Designing a minibinder for a methionine ABC transporter protein

The target is the methionine ABC transporter ATP-binding protein of Streptomyces curacoi, possibly just one domain of it.

Target sequence: MLRAHPLLLRELVERCETLRRRLASGGGAETRRQLEDVTYTLCVVTGTRQLDTALCGARQQLADAMTREQPLHR

Starting binder: NNLSEAATAMIFIILAIIDLLREIESPSEEEKEGIERLKEEMAEAIEKAELSEEDKEILLDILYHQFKHLMEAIEEAQ

Backbone model:
């Protein structure tokens, strides 16, 4: 999977989630089109073929970036 | 492979430009031609950038997809 910058992933995931909520509450064709655009971008930057896979991968990469420190081992 | 910081910045620029262009209500034919020219200028800038070929492919893919959908939305709103 292609690894993308955490800030970009955060932006794209937030856009997807916002548009999905808007669509669920009665969004029209423009909302659907915008969701398709962000989904495509997210899929491209994560190297995935589907939105759910891209979101899962993006969330995982974000979690890794936010918690990536060297824990004390012994 | 990681997406470079330069390519990341260019993606943010593409997103910002598309957001601004979506705010144009009922663009004139002159404005539509300007949007097409902007797309081509951005594509040329990506081609000339000091980026890996993989990053250029990703950026061009996103650029053309975003502008294609923008133009489709404009045509459907008329």

Every structure and outcome here comes from computer prediction, and none from laboratory measurement.

Is H65Y, in the binder's third helix, deleterious to modelled binding of the target?

Result: Yes, it is predicted to be deleterious. Binder His65 rests against target Tyr40. Tyrosine keeps an aromatic ring there, but this variant cannot be placed reliably on the target, so its contacts offer no explanation.

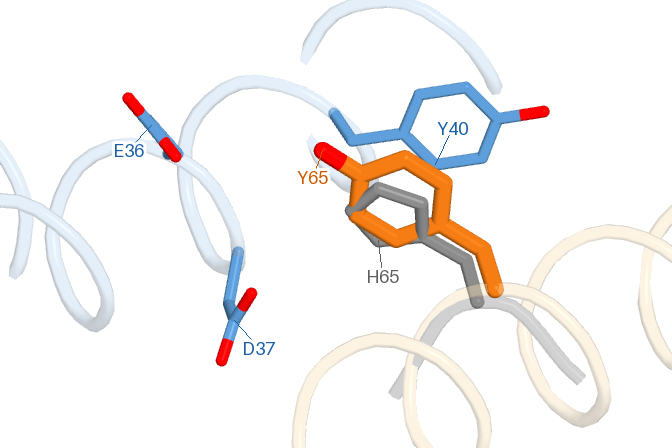
H65Y near target Glu36, Asp37 and Tyr40, with the old side chain gray, the new one orange and target residues blue. Dashes in these pictures mark polar contacts in a single prediction; a bond that most other predictions lack is treated as absent in the text.

Would you expect D19E, in the binder's first helix, to destabilise the complex?

Result: Yes, the complex is likely destabilised. Binder Asp19 forms a salt bridge with target Arg15. Glutamate keeps the charge but is one carbon longer, and the binding geometry becomes uncertain. Reach may matter as well as charge.

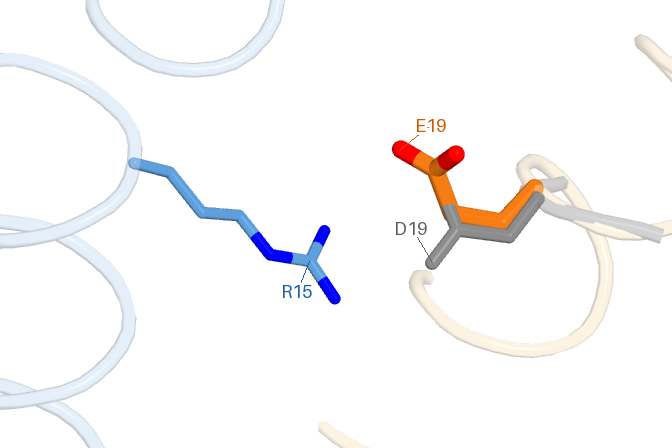
D19E beside target Arg15.

Which is predicted to bind more strongly, the best design so far or its T8L variant?

Result: The best design so far, by a wide predicted margin. Thr8, in the binder's first helix, sits against target His5 and Leu8. With leucine, no dependable arrangement emerges, perhaps because this spot suits a small side chain.

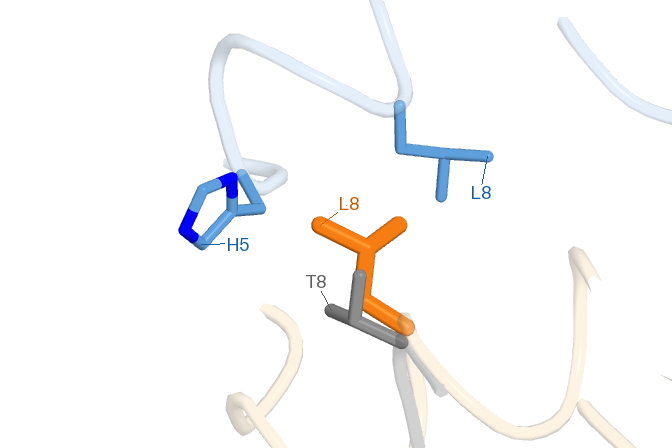
T8L laid onto the earlier design's pose, near target His5 and Leu8.

Are I11S and L15Q together expected to be deleterious to binding?

Result: Yes, severely so in the prediction. In the binder's first helix, Ile11 contacts target Leu8, while Leu15 grazes target Leu8, Leu12 and Arg15. The variant's placement is uncertain. Two polar replacements probably weaken a hydrophobic patch, though their effects cannot be separated.

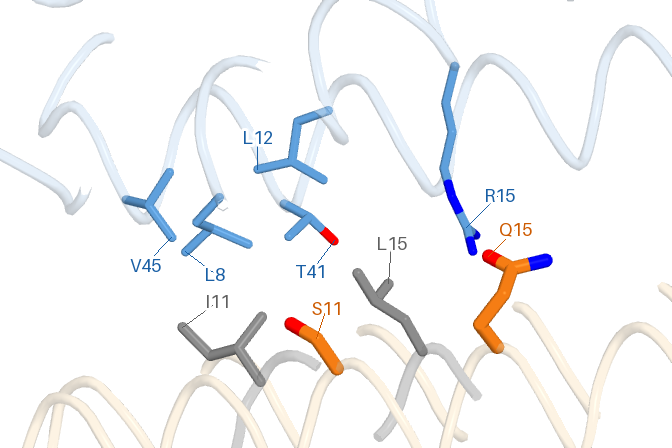
I11S and L15Q laid onto the earlier design's pose, near target Leu8, Leu12 and Arg15.

Would you expect T8E with F12I to destabilise the complex?

Result: Yes, it is likely much less stable. Binder Thr8 meets target His5 and Leu8, and binder Phe12, one turn along, covers target Leu7, Leu8 and Glu11. No convincing complex emerges. A charge beside the leucines, the missing ring, or both could be responsible.

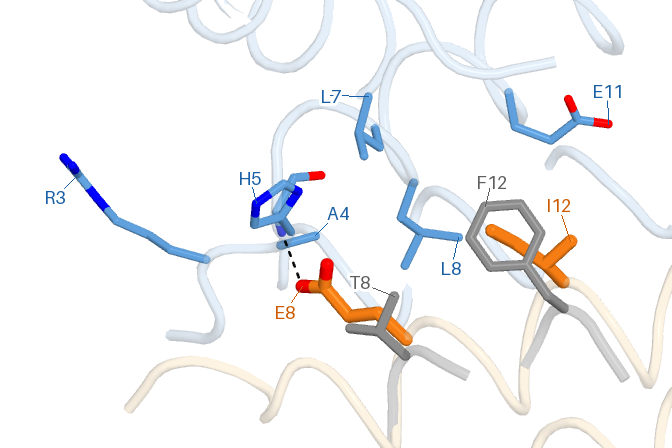
T8E and F12I near target His5, Leu7, Leu8 and Glu11.

How does a variant with I62L and E76K rank against the best design so far?

Result: The variant is predicted to bind far more weakly. In the binder's third helix, Ile62 fits against target Thr41 and Val44, and Glu76 pairs with target Arg33. The new geometry is unresolved. Lysine could repel Arg33 and leucine could fit less well, but this step cannot tell which matters.

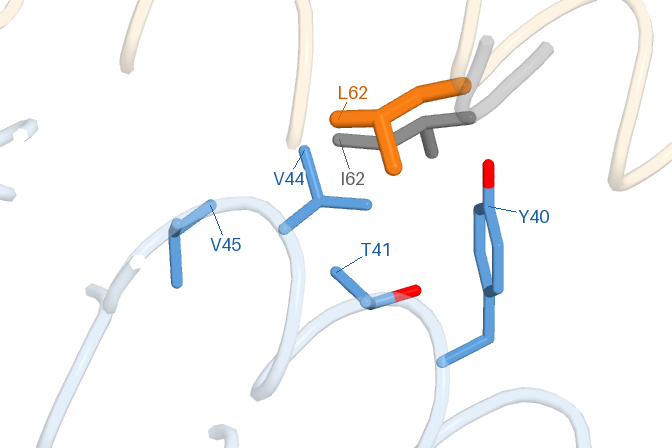
I62L near target Tyr40, Thr41 and Val44.

Is the combination of H65Y and Q66H deleterious to modelled binding?

Result: No, it is predicted to be advantageous, and both replacements are carried forward. Binder Tyr65 touches target Asp37 as well as Tyr40. Binder His66 keeps the glutamine's contact with target Asp37 and hydrogen bond to target Thr41, though not its bond to the Asp37 backbone. Since H65Y alone fared worse, His66 seems to let the tyrosine settle in. Q66H alone is untested.

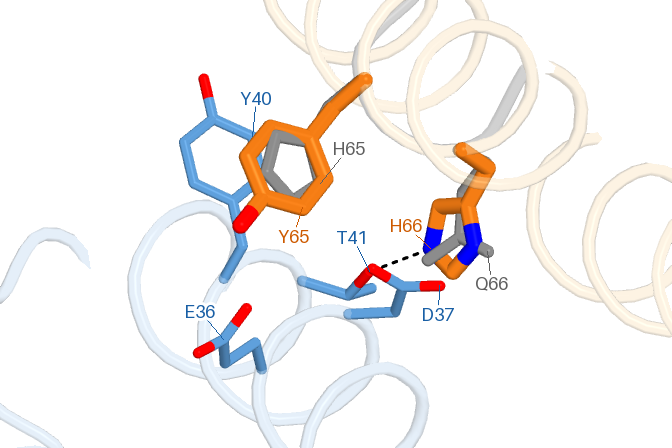
H65Y and Q66H near target Asp37, Tyr40 and Thr41.

Would you expect I62W to destabilise the complex?

Result: Yes, lower stability is likely. Binder Trp62 keeps the contacts with target Thr41 and Val44, reaches Tyr40 and adds a hydrogen bond to Thr41. However, binder Thr8 and Ile11 lose target Leu8, and binder Leu3, while gaining target Val44, loses its backbone hydrogen bond to target Arg3. The bulky ring may lever the first helix away.

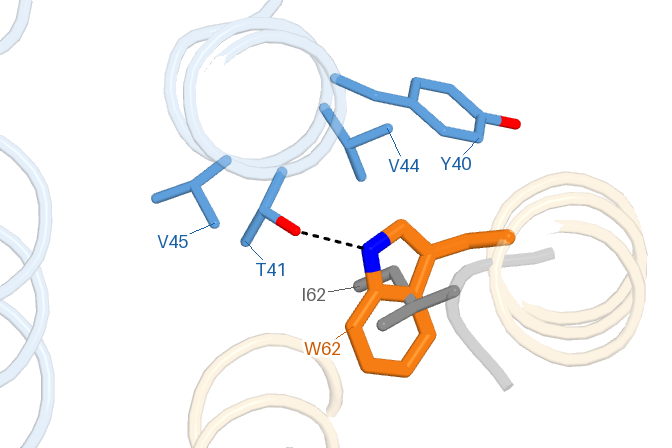
I62W near target Tyr40, Thr41 and Val44.

Set N2I against the best design so far: which is expected to bind more strongly?

Result: The best design so far is predicted to be stronger. In the binder's opening loop, asparagine and isoleucine alike only brush target Leu2 and Arg3. The contacts do not account for the difference.

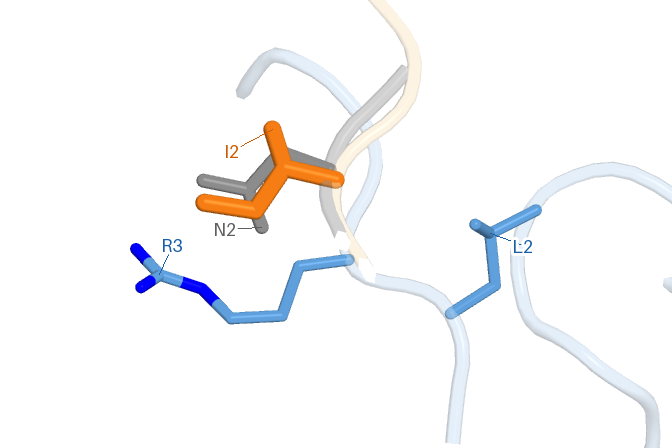
N2I near target Leu2 and Arg3, with the old binder laid onto the new pose.

Are N1L and Y65R together deleterious to computed binding?

Result: Yes, they are predicted to be very deleterious. Binder residue 1 loses its faint contact with target Leu2 and Arg3. Binder Arg65 still touches target Asp37 and Tyr40 and adds a salt bridge to Asp37, while binder Asp61 gains a hydrogen bond to Tyr40. But binder Arg22 loses its own bridge to Asp37, binder Leu3 its backbone bond to target Arg3, and binder Ala73 its contact with target Arg33. These losses may outweigh the gains, and neither replacement can be singled out.

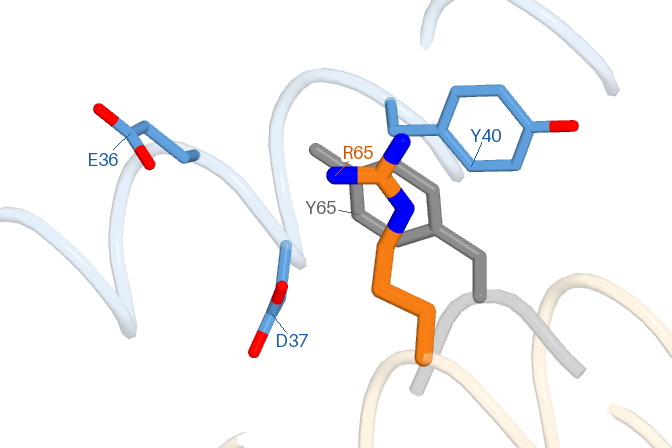
Y65R near target Glu36, Asp37 and Tyr40.

Would you expect R22N with Y65R to destabilise the complex?

Result: Yes, the complex is likely destabilised. Arg22, in the binder's first helix, touches target Gln34 and bridges to target Asp37, whereas asparagine only skims target Glu30 and Gln34. Binder Arg65 takes up a bridge to Asp37 and stays against target Tyr40, but binder Thr8 and Ala73 lose target His5 and Arg33, respectively. Trading one bridge for another apparently does not pay here.

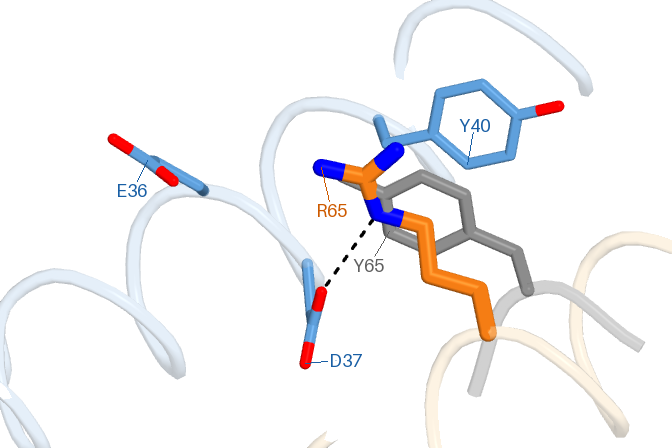
Y65R beside target Glu36, Asp37 and Tyr40.

Which has the stronger predicted binding, the A73Y variant or the best design so far?

Result: The best design so far appears stronger in the prediction. Ala73, late in the binder's third helix, lies against target Arg33. Tyrosine also reaches target Glu30, and binder Asp61 gains a hydrogen bond to target Tyr40. These added contacts leave the decline unexplained.

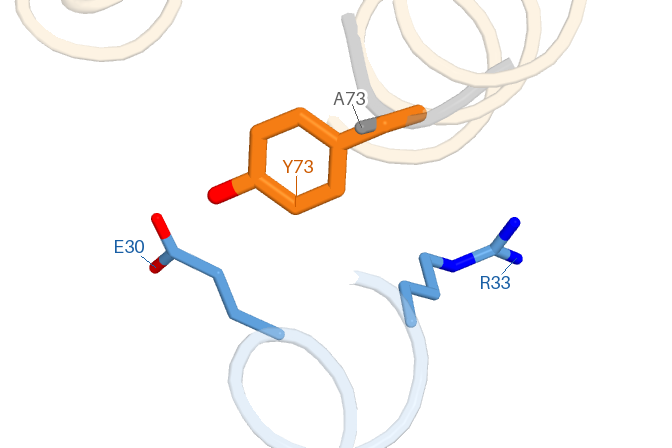
A73Y near target Glu30 and Arg33.

Is E23K expected to be deleterious to binding?

Result: No, it is predicted to be about neutral, and it is not kept. Neither glutamate nor lysine at this position in the binder's first helix makes lasting contact with the target, which probably explains why reversing the charge matters little.

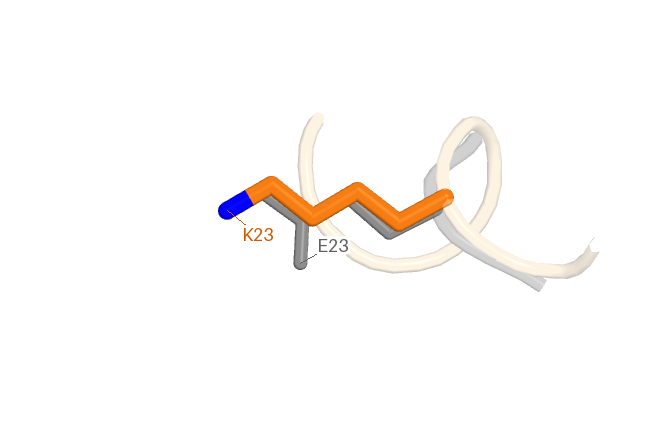
E23K, with no target residue close enough to be drawn.

Would you expect F12N with Y65D to destabilise the complex?

Result: Yes, a large loss of stability is likely, and the variant finds no trustworthy position. The binder gives up one ring against target Leu7, Leu8 and Glu11 and another against target Asp37 and Tyr40. Either loss could matter, as could repulsion between binder Asp65 and target Asp37.

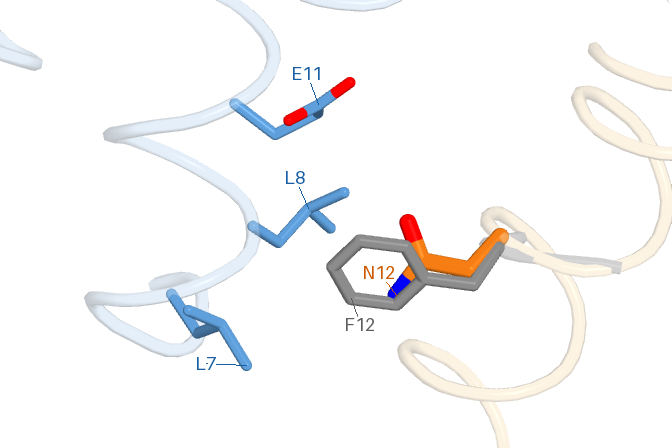
F12N laid onto the earlier design's pose, near target Leu7, Leu8 and Glu11.

How does a variant with F12M and L15D rank against the best design so far?

Result: The variant is predicted to be far weaker, and how it would dock is unclear. Methionine replaces the binder's ring over target Leu7, Leu8 and Glu11 with a flexible chain. Aspartate replaces a leucine lying along target Arg15, and although it might attract that arginine, it also brings charge near the target's leucines. The two effects are not separable.

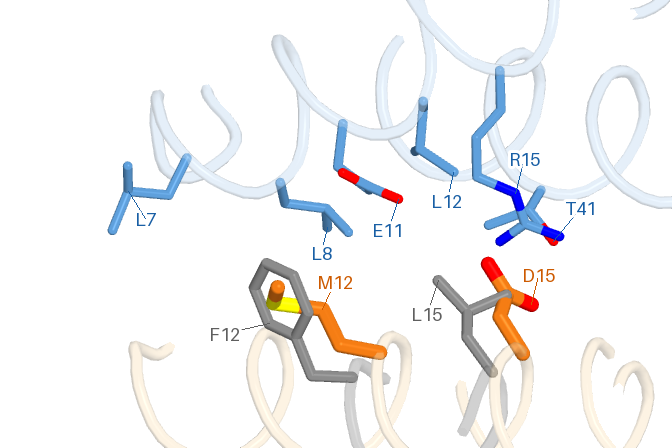
F12M and L15D near target Leu7, Leu8, Glu11 and Arg15.

Is I58P deleterious to modelled binding?

Result: Yes, weaker binding is predicted. Ile58, in the binder's third helix, leans on target Val44, which proline scarcely reaches. Binder Leu3 also loses its backbone hydrogen bond to target Arg3. Proline offers less hydrophobic surface and may distort the helix.

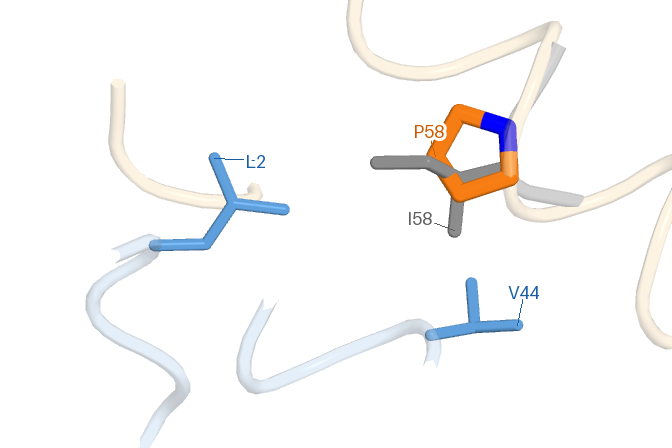
I58P near target Leu2 and Val44.

Would you expect F12R to destabilise the complex?

Result: Yes, it is likely destabilised greatly. Binder Arg12 forms a salt bridge with target Glu11 but gives up the phenylalanine's close fit against target Leu7, Leu8 and Glu11. Covering those leucines seems to be worth more than pairing the charge.

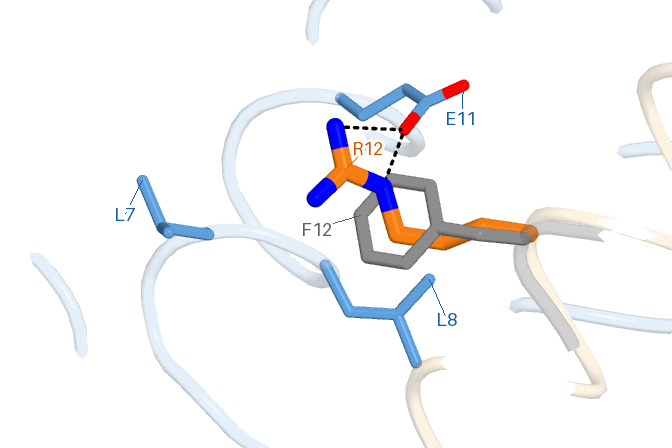
F12R near target Leu7, Leu8 and Glu11.

Set H69R against the best design so far: which is predicted to bind more strongly?

Result: The variant appears far stronger in the prediction, and H69R is carried forward. His69, in the binder's third helix, touches and hydrogen bonds to target Asp37. Arginine keeps that contact and forms salt bridges with both target Glu36 and Asp37, so its length and positive charge seem well matched to this acidic pair. Binder Arg22 gives up its bridge to Asp37, while binder Tyr65 gains a hydrogen bond to it and binder Asn2 settles against target Arg3.

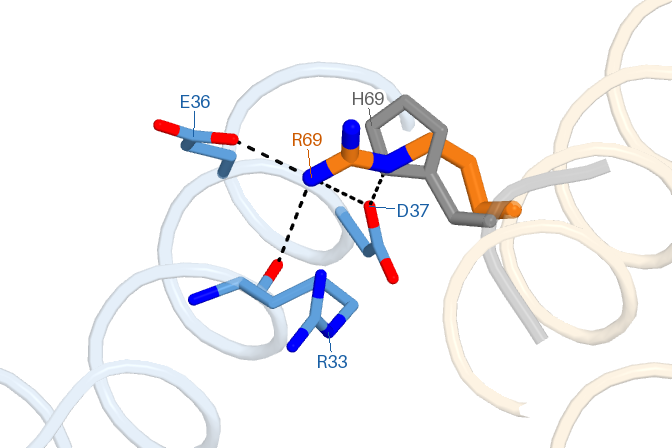
H69R near target Arg33, Glu36 and Asp37.

Is F12H expected to be deleterious to binding?

Result: Yes, strongly so in the prediction. Binder His12 still touches target Leu8 and hydrogen bonds to target Glu11, but it loses target Leu7, and binder Ile62 loses target Thr41. A smaller, polar ring appears to be a poor substitute for phenylalanine over these leucines.

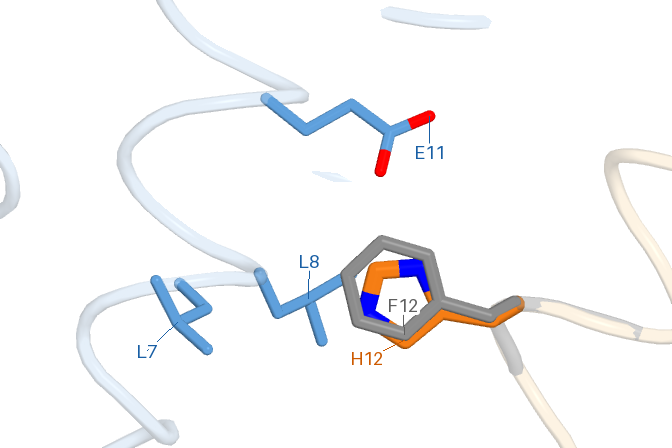
F12H near target Leu7, Leu8 and Glu11.

The best design overall carries H65Y, Q66H and H69R. It is predicted to bind far better than the starting binder, with a confidently modelled interface.

Final binder: NNLSEAATAMIFIILAIIDLLREIESPSEEEKEGIERLKEEMAEAIEKAELSEEDKEILLDILYYHFKRLMEAIEEAQ

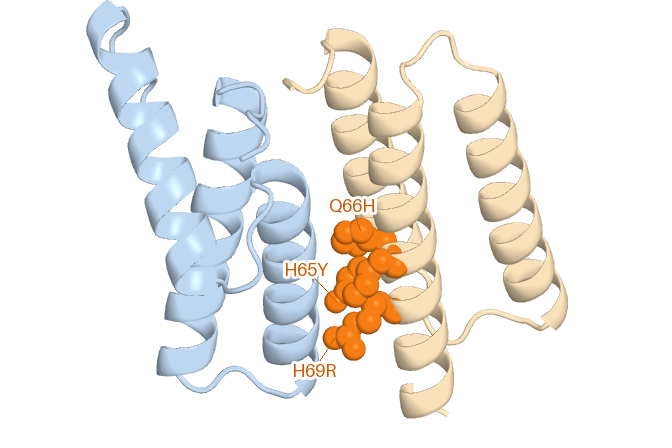
The whole final complex, with the target pale blue, the binder pale orange and the side chains that differ from the start as orange spheres.

What does this target want from a binder? Around target Leu7 and Leu8, the predictions favor hydrophobic cover from binder Phe12 and Ile11, with a small Thr8 alongside and Leu15 retained. Every variant that replaces Phe12 fares far worse, including two that change nothing else. At target Thr41 and Val44, they favor the moderate bulk of binder Ile62, with Ile58 nearby.

At target Glu36 and Asp37, the predictions favor a long, positive side chain at binder position 69, supported by Tyr65 and His66 together against target Asp37, Tyr40 and Thr41. The final model also pairs binder Asp19 with target Arg15, binder Arg22 with target Glu30 and binder Glu76 with target Arg33, and joins the binder's opening loop to target Arg3 through backbone hydrogen bonds.

The predictions argue against polar or charged residues over the target's leucines, extra bulk at binder positions 8, 62 and 73, a longer acid at 19, isoleucine at 2 and proline at 58. They also give no support to a new salt bridge or hydrogen bond that comes at the expense of hydrophobic packing.